Designing a minibinder against a Corynebacterium DUF559 protein

The target is a DUF559 domain-containing protein from Corynebacterium, possibly just one domain of it.

Target sequence: MRRAPLESWARAQILTADLPEITSVEPQVPVLGGSRRVDLMVNGFLVVETDGELKYDGSTGVAPTEQMRRDRERDRELSNAGIPRMHVTYGDLANVVKGESRFIRMLRETLQAHARRAA

The starting binder has 63 residues: MEEVEEKAAKEAKKQGVSPKIINKAKKLFFLSIEDDYSDEELEIIFKLILNFLVLLEERAKQQ

The predicted pose of the binder on its target:
């Protein structure tokens, strides 16, 4: 059985990229008054969730179909609260083109889009 | 027993990975890990970071 803590890898990629759009990255941030904890929060507002294969193979002690239901419920709660989020896969982290991962490109584009709306 | 990242770093040095990349991988590793990871998980994290930095360098050479 394999578990890869993808959130630590994603955090390392963010630190490596040193993007000017990023002012903070915090792991394991409580949200919704503490009822939920998210993998990473960027700039105090953007949730980054890593979606590892591990959580759907039963290794978490929860049946795969029940885990999918809990994930949908969590996504619905975050969406209803207006909390913006990215879902990041292993492939996003591993796929590198022109000196950056697909994850970092997506993150930069997302932050730039939010900055344009806030301006 | 030898620390997980030191064992992996020695292996990488044998494979020809530059000391610059290895030292950067160690720095990023310690900035990115949590207290509750097992040794197996720590090894996975370090190798993911190291291999990512190697790949990043390889892709930069193709520009």
């Amino acid at each position: 059985m394999r578990r890869a803590p993808l959130e630590s890898w994603a955090r390392a990629q963010i630190l490596t990229a040193d993007l000017p759009e990023i002012t903070s990255v915090e792991p394991q941030v409580p949200v919704l008054g503490g009822s939920r904890r998210v993998d990473l929060m960027v700039n105090g507002f953007l949730v980054v969730e890593t979606d590892g294969e591990l959580k759907y193979d039963g290794s978490t002690g929860v049946a795969p179909t029940e885990q999918m239901r809990r994930d949908r419920e969590r996504d619905r709660e975050l969406s209803n609260a207006g909390i913006p989020r990215m879902h990041v896969t292993y492939g996003d982290l591993a796929n590198v083109v022109k000196g950056e991962s697909r994850f970092i490109r997506m993150l930069r584009e997302t932050l730039q889009a939010h900055a344009r709306r806030a301006a | 027993m030898e620390e997980v990242e030191e064992k992996a770093a020695k292996e990488a040095k044998k494979q020809g990975v530059s000391p610059k990349i290895i030292n950067k991988a160690k720095k990023l590793f310690f900035l990115s890990i949590e207290d509750d990871y097992s040794d197996e998980e720590l090894e996975i994290i370090f190798k993911l970071i190291l291999n990512f930095l190697v790949l990043l360098e390889e892709r930069a050479k193709q520009q």

The site centers on a helical stretch of the target from A4 to T16, together with a loop from V96 to S101. The binder faces it with its second and third helices and the loop between them. All structures and outcomes here are predictions, and none is measured by experiment. Each candidate makes one or more substitutions in the template, the best binder so far, and is compared with it.

Q: Binder L31, in the second helix, rests against target L15. What does L31T do?

A: The candidate is far less likely to bind, by the model, which finds no reliable placement for it. Shorter, polar threonine probably covers L15 poorly, and it also suits a helix less well.

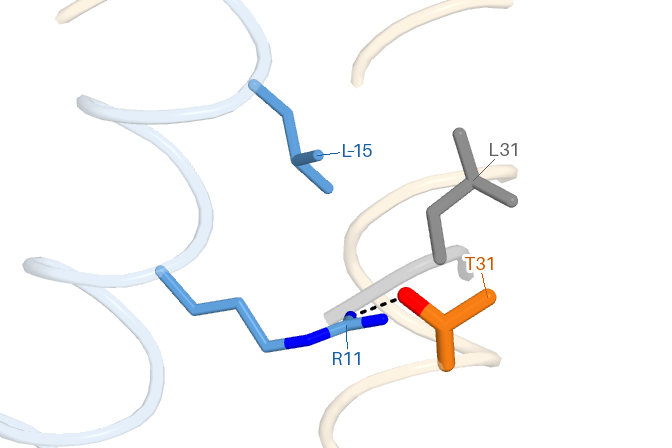
L31T beside target R11 and L15, with the old side chain gray, the new one orange and target residues blue. Throughout, dashed lines are the polar contacts of just the one model drawn; some don't hold up in repeat predictions, and the text doesn't count them.

Q: Binder F52, in the third helix, touches target W9, Q13, T16, V96 and S101. How does F52Y fare?

A: It is computed to be favorable and becomes the template. Tyrosine keeps those contacts except S101, and binder E34 now reaches target P27. The ring still spans the target's helix and loop, but no new hydrogen bond explains the gain.

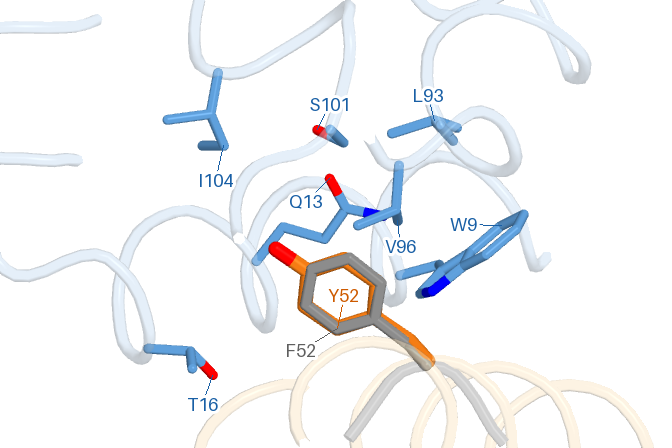
F52Y among target W9, Q13, T16, V96 and S101.

Q: Binder L28, in the second helix, only grazes target A12, L15 and T16. What happens with L28D?

A: The substitution is computed to be strongly unfavorable, and the binder's position becomes uncertain. Even a light contact may shield a side chain from water, which would make a charge costly beside this largely nonpolar patch.

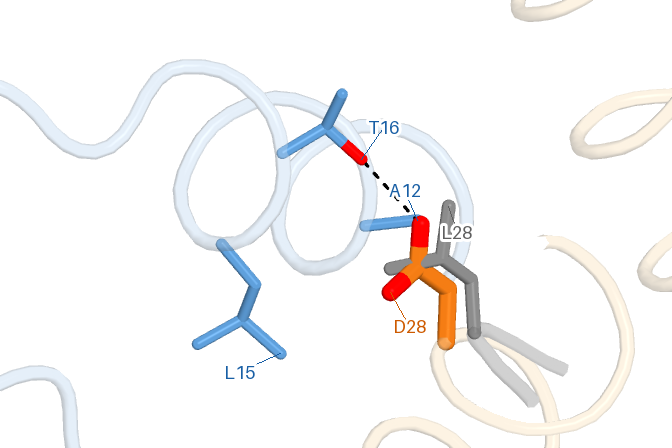
L28D near target A12, L15 and T16.

Q: What about L28N, at that same light contact with target A12, L15 and T16?

A: By the model, this candidate is less likely to bind. Asparagine hydrogen-bonds to target T16, which binder L53 now touches too, but binder E34 and I44 lose target P27 and P5, respectively. Neutral asparagine does less harm than aspartate, yet its hydrogen bond apparently cannot replace a larger nonpolar surface.

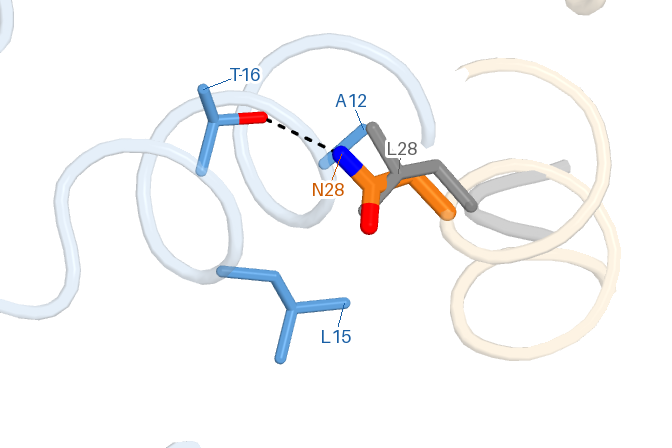
L28N near target A12, L15 and T16.

Q: Binder Y52 lies against target W9, Q13, T16 and V96. What follows from Y52N?

A: The model makes binding much less likely and settles on no dependable arrangement. Since both phenylalanine and tyrosine fit here, asparagine probably leaves a gap that a ring would fill.

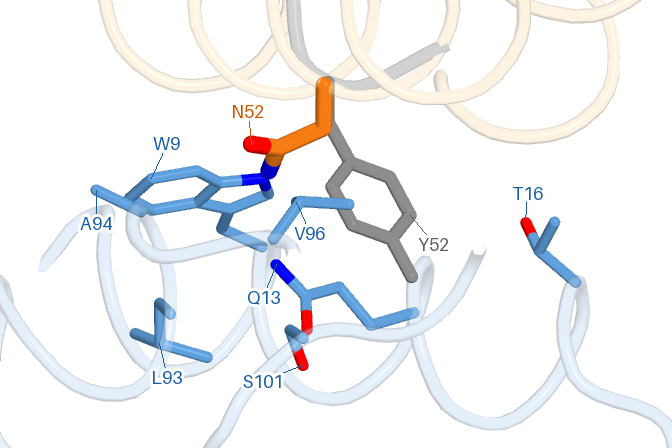
Y52N laid onto the earlier design's pose, with target W9, Q13, T16 and V96.

Q: Binder E41, early in the third helix, contacts target P5. Does E41D change anything?

A: The candidate is more likely to bind, by the model, and is the new template. Aspartate keeps P5 and forms a salt bridge with target R2, while binder E34 lets go of target P27. The shorter side chain may position the same charge better.

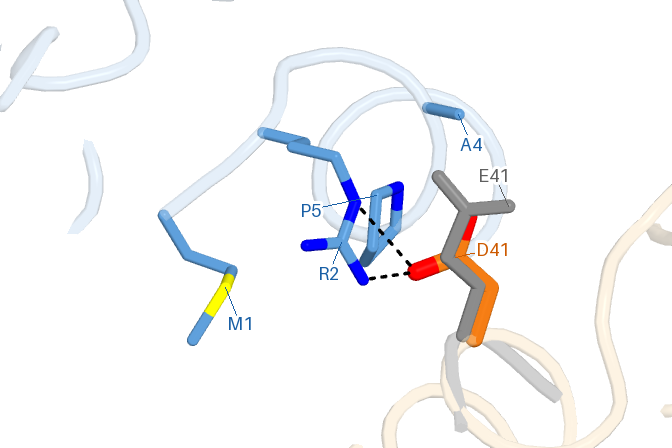
E41D with target M1, R2, A4 and P5.

Q: Binder K24, in the second helix, just brushes target T16. How does K24Y turn out?

A: It is computed to be highly unfavorable, with no trustworthy model of the complex. So faint a contact does not explain the loss, though a rigid ring might crowd a space that flexible lysine tolerates.

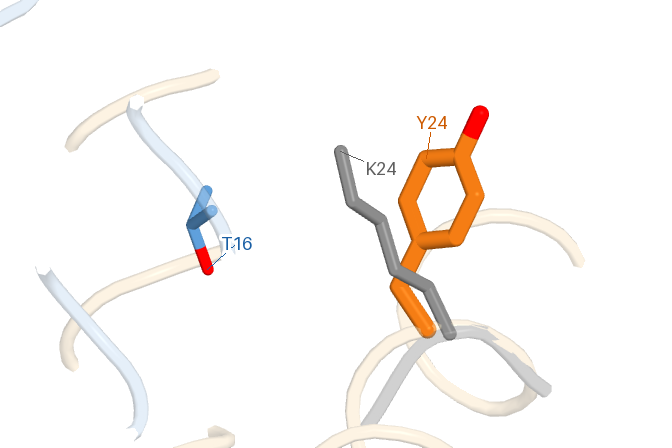
K24Y laid onto the earlier design's pose, near target T16.

Q: Binder E34, in the connecting loop, makes a salt bridge with target R11. What is the effect of E34Q?

A: The predicted chance of binding is about the same, so the template stays. Glutamine gives up the bridge and only skims target E7, P27 and Q28. The charge pair seems to add little, perhaps because water competes for it.

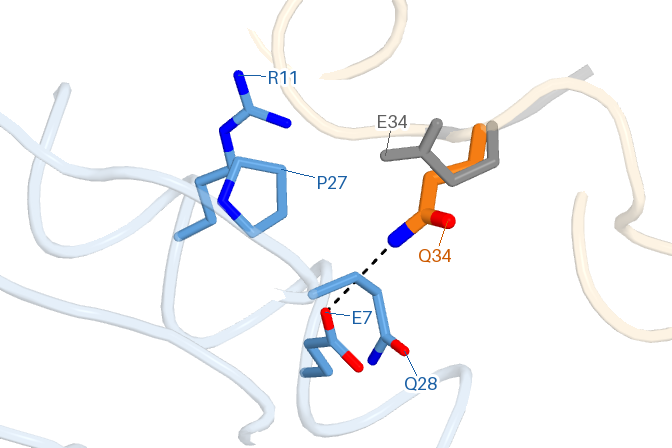
E34Q with target E7, R11, P27 and Q28.

Q: Binder E43, in the third helix, has no lasting contact with the target. What does E43A bring?

A: The substitution is computed to be neutral and is not kept. Alanine also stays clear of the target, and it is generally comfortable in a helix.

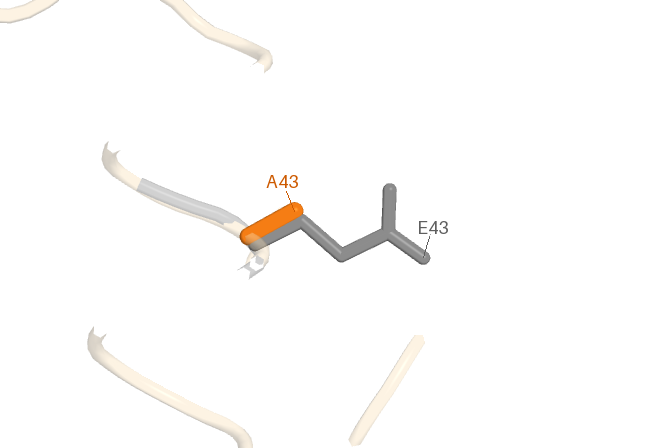
E43A, with no target residue close enough to draw.

Q: Binder L53, in the third helix, lightly touches target T16. How does L53M compare?

A: Binding becomes less likely, by the model. Methionine sits more fully against T16, so the contacts do not account for the result. Leucine may support the binder's own fold better.

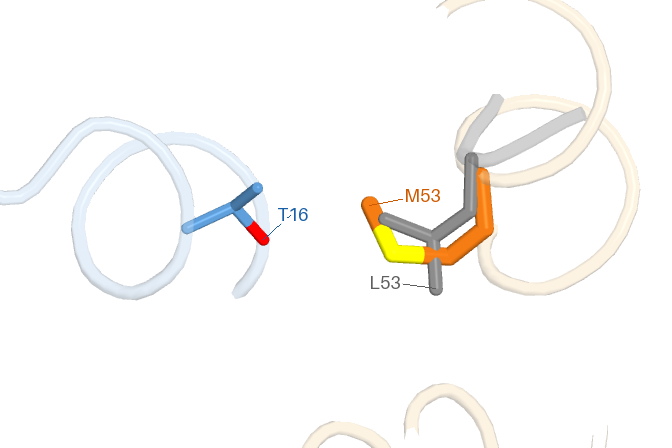
L53M beside target T16.

Q: Binder Q63, the last residue, holds no steady target contact in this template. What comes of Q63W?

A: This is computed to be unfavorable, although tryptophan reaches target K98. A contact at a mobile chain end may be worth too little to offset a large, exposed ring.

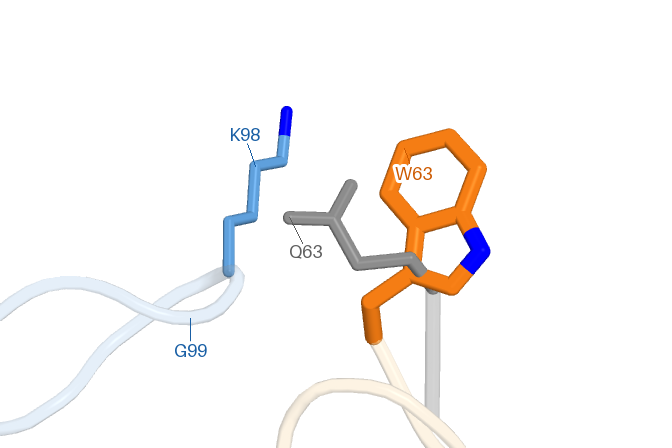
Q63W near target K98 and G99.

Q: Binder S32, in the second helix, touches target S8, R11 and A12, with hydrogen bonds to S8 and the A12 backbone. Binder E34 pairs with target R11, and binder L48, in the third helix, lies against target W9 and hydrogen-bonds to it through its backbone. What does S32P/E34Q/L48V do?

A: The combination is far less likely to bind, by the model. P32 and Q34 merely graze target S8 and R2, respectively, and V48 keeps W9 without the hydrogen bond. Binder L28 gains target A12, but binder L31, Y37 and D41 lose their links to target L15, S8 and P5. E34Q alone is neutral, so suspicion falls on helix-disrupting proline and the smaller valine, whose effects cannot be separated.

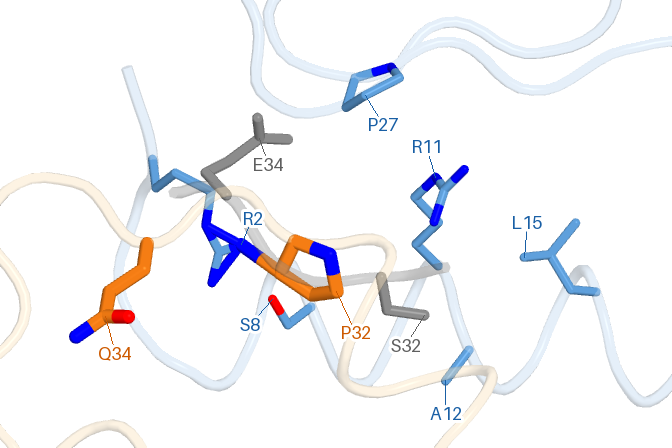
S32P and E34Q with target R2, S8, R11 and A12.

Q: Binder L28 now rests on target L15, binder E34 pairs with target R11, and binder Q63 is free. How does L28F/E34K/Q63F fare?

A: Together they are computed to be unfavorable. F28 covers target L15 and T16, K34 forms a salt bridge with target E7, and F63 finds no partner. Binder Y37 settles against target S8, but binder L31 loses target L15 and binder S32 loses its bond to the target's A12 backbone. Those losses may outweigh the gains, though no single substitution can be blamed.

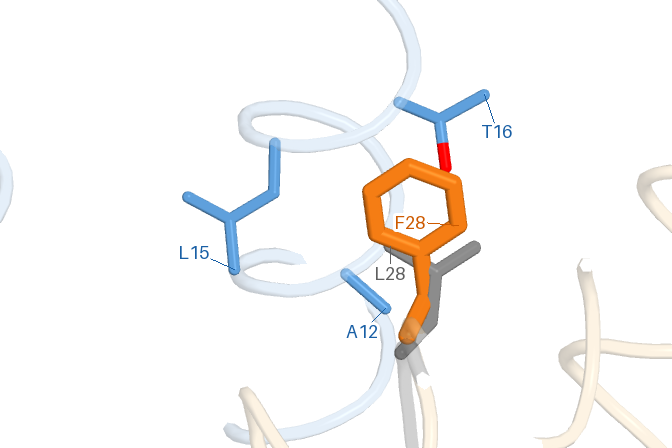
L28F with target A12, L15 and T16.

Q: Binder L28 contacts target L15. In the third helix, binder I45 touches target P5 and S8, and binder R59 touches target V96. What happens with L28Y/I45T/R59Q?

A: The model finds this candidate more likely to bind, and it becomes the template. Y28 covers target L15 and T16, while T45 only brushes P5 and S8. Q59 lies against target V96 and V97 and hydrogen-bonds to the backbone of V96, K98 and G99. Binder Y37 gains contact with target S8 and a bond to the A4 backbone, while binder E34 nears the like-charged target E7. An amide suits a loop's exposed backbone, since it both donates and accepts hydrogen bonds, but the credit belongs to the set.

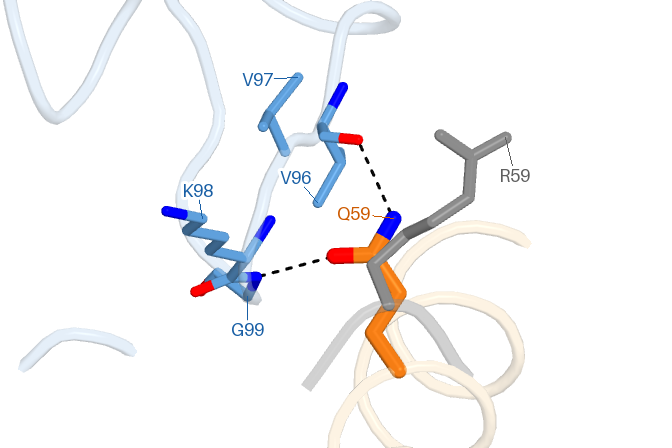
R59Q with target V96, V97, K98 and G99.

Q: Binder S32 still nestles among target S8, R11 and A12, with hydrogen bonds to S8 and the A12 backbone. What does S32A do?

A: By the model, binding is about as likely as before, and serine stays. Alanine loses the bond to A12 but keeps the close fit and its own backbone bond to S8. Small size seems to matter more than the hydroxyl.

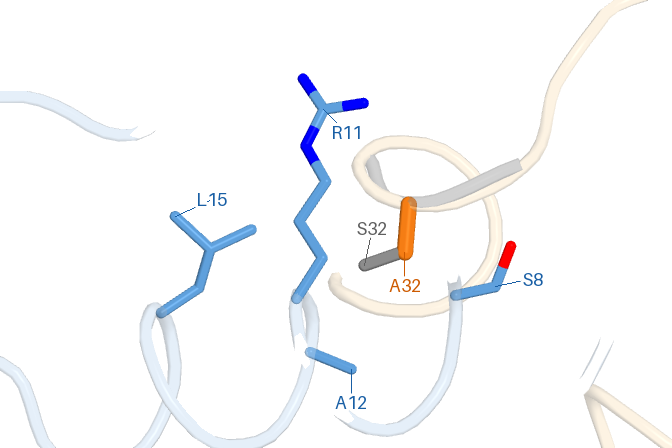
S32A with target S8, R11, A12 and L15.

Q: Binder E34 now pairs with target R11, touches P27 and sits near the negative E7. What does E34Q do in this setting?

A: It is computed to be neutral and is left out. Glutamine makes only glancing contact with target E7, R11, P27 and Q28. Losing an attraction and a repulsion together may roughly balance.

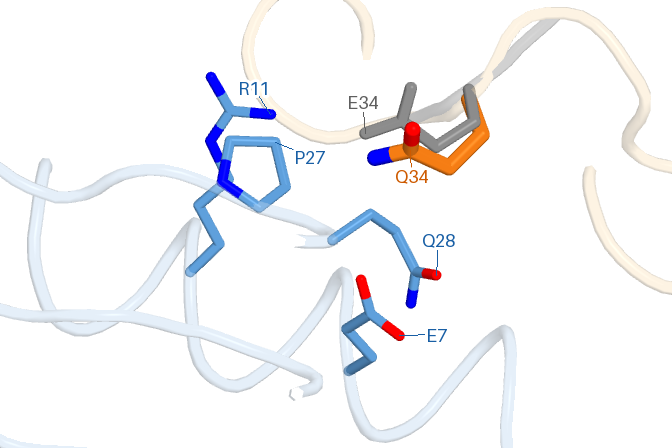
E34Q with target E7, R11, P27 and Q28.

Q: Binder L31 covers target L15 and makes a backbone hydrogen bond to target R11. Binder Y37, in the loop, touches and hydrogen-bonds to target A4 and S8, and binder L56, in the third helix, meets target G99. What results from L31H/Y37F/L56F?

A: The set is computed to be strongly unfavorable. H31 keeps the R11 bond but loses L15, F37 touches A4 with no hydrogen bonds, and F56 reaches target T16 as well as G99. Binder S32 loses its bond to target A12, and binder E34 leaves target E7. Uncovering L15 and removing the tyrosine hydroxyl are both plausible causes, but neither is isolated here.

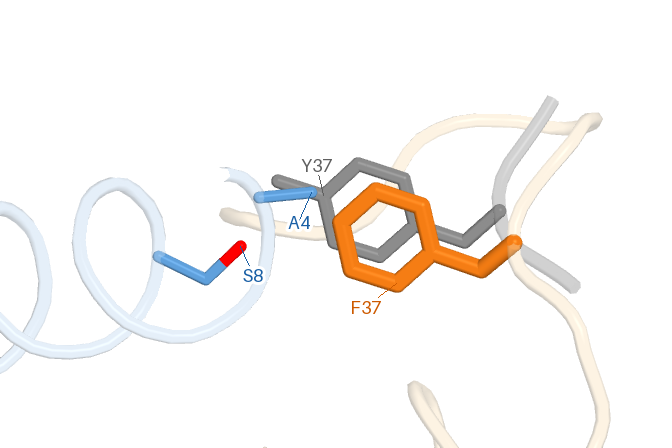
Y37F beside target A4 and S8.

Q: Binder K47, in the third helix, makes no persistent target contact. How does K47A turn out?

A: The model sees no real change in the likelihood of binding, and lysine is retained. Alanine makes no contact either, consistent with a position outside the interface.

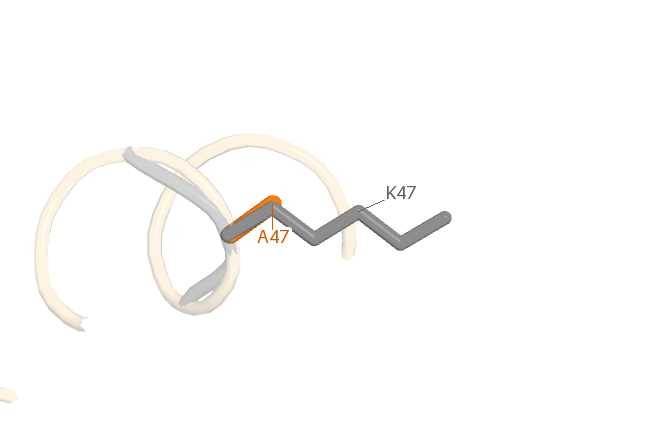
K47A, with no target residue near enough to draw.

Q: Binder E11, in the first helix, and binder K47 have no steady target partners, while binder E34 lies by target E7, R11 and P27. What does E11R/E34Q/K47A do?

A: The combination is computed to be neutral, leaving the template unchanged. Binder R11 and A47 stay off the target, and Q34 only skims the old partners of E34. These charges appear to matter little.

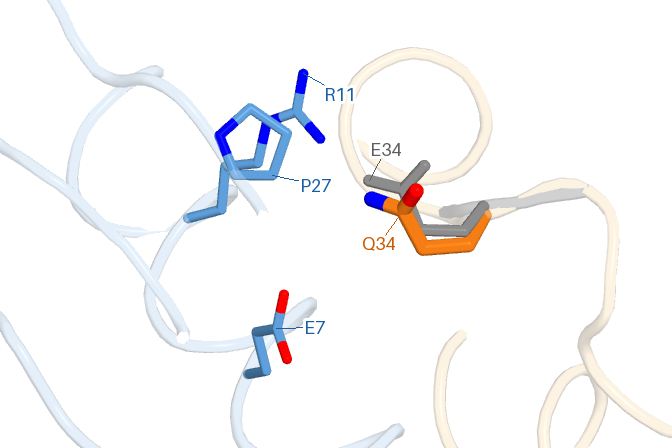
E34Q with target E7, R11 and P27.

The best design overall carries L28Y/E41D/I45T/F52Y/R59Q. By the model, it is far more likely to bind than the starting binder, and its interface is predicted with confidence.

Final sequence: MEEVEEKAAKEAKKQGVSPKIINKAKKYFFLSIEDDYSDEDLEITFKLILNYLVLLEEQAKQQ

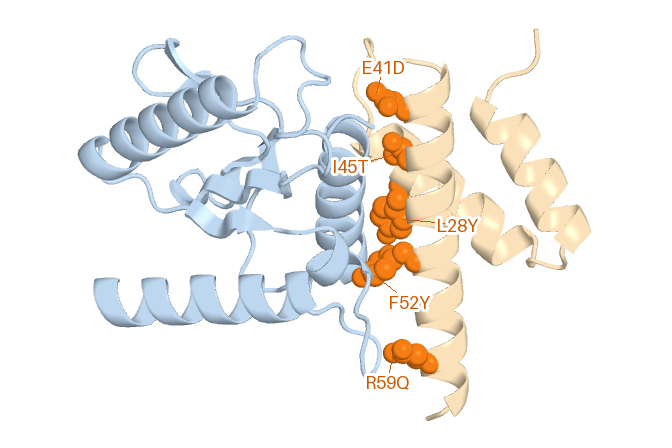
The final complex, with the target pale blue, the binder pale orange and the side chains that differ from the start as orange spheres.

For this target, the predictions favor nonpolar coverage of its helix: leucine at binder position 31 against target L15, and an aromatic ring at 52, preferably tyrosine, across target W9, Q13, T16 and V96. Position 28 appears to want a bulky, uncharged side chain over target L15 and T16, and 32 a small one, serine or alanine. Binder I44, L48, I49, L55 and L56 complete the modelled nonpolar face, though none is tested alone.

Around that core, the predictions favor aspartate at binder position 41 near target P5, although its salt bridge to target R2 is absent from the final model. The best design also has Y37 bonding to target A4 and S8 and Q59 bonding to the backbone of the target's loop, both supported only by combined substitutions. Binder position 34 accepts glutamate or glutamine, and 43 and 47 accept alanine.

The predictions argue against short polar side chains at binder positions 28, 31 and 52, tyrosine at 24, methionine at 53 and tryptophan at 63, and less directly against proline at 32. They favor keeping the central nonpolar fit intact over simply adding contacts at its edges.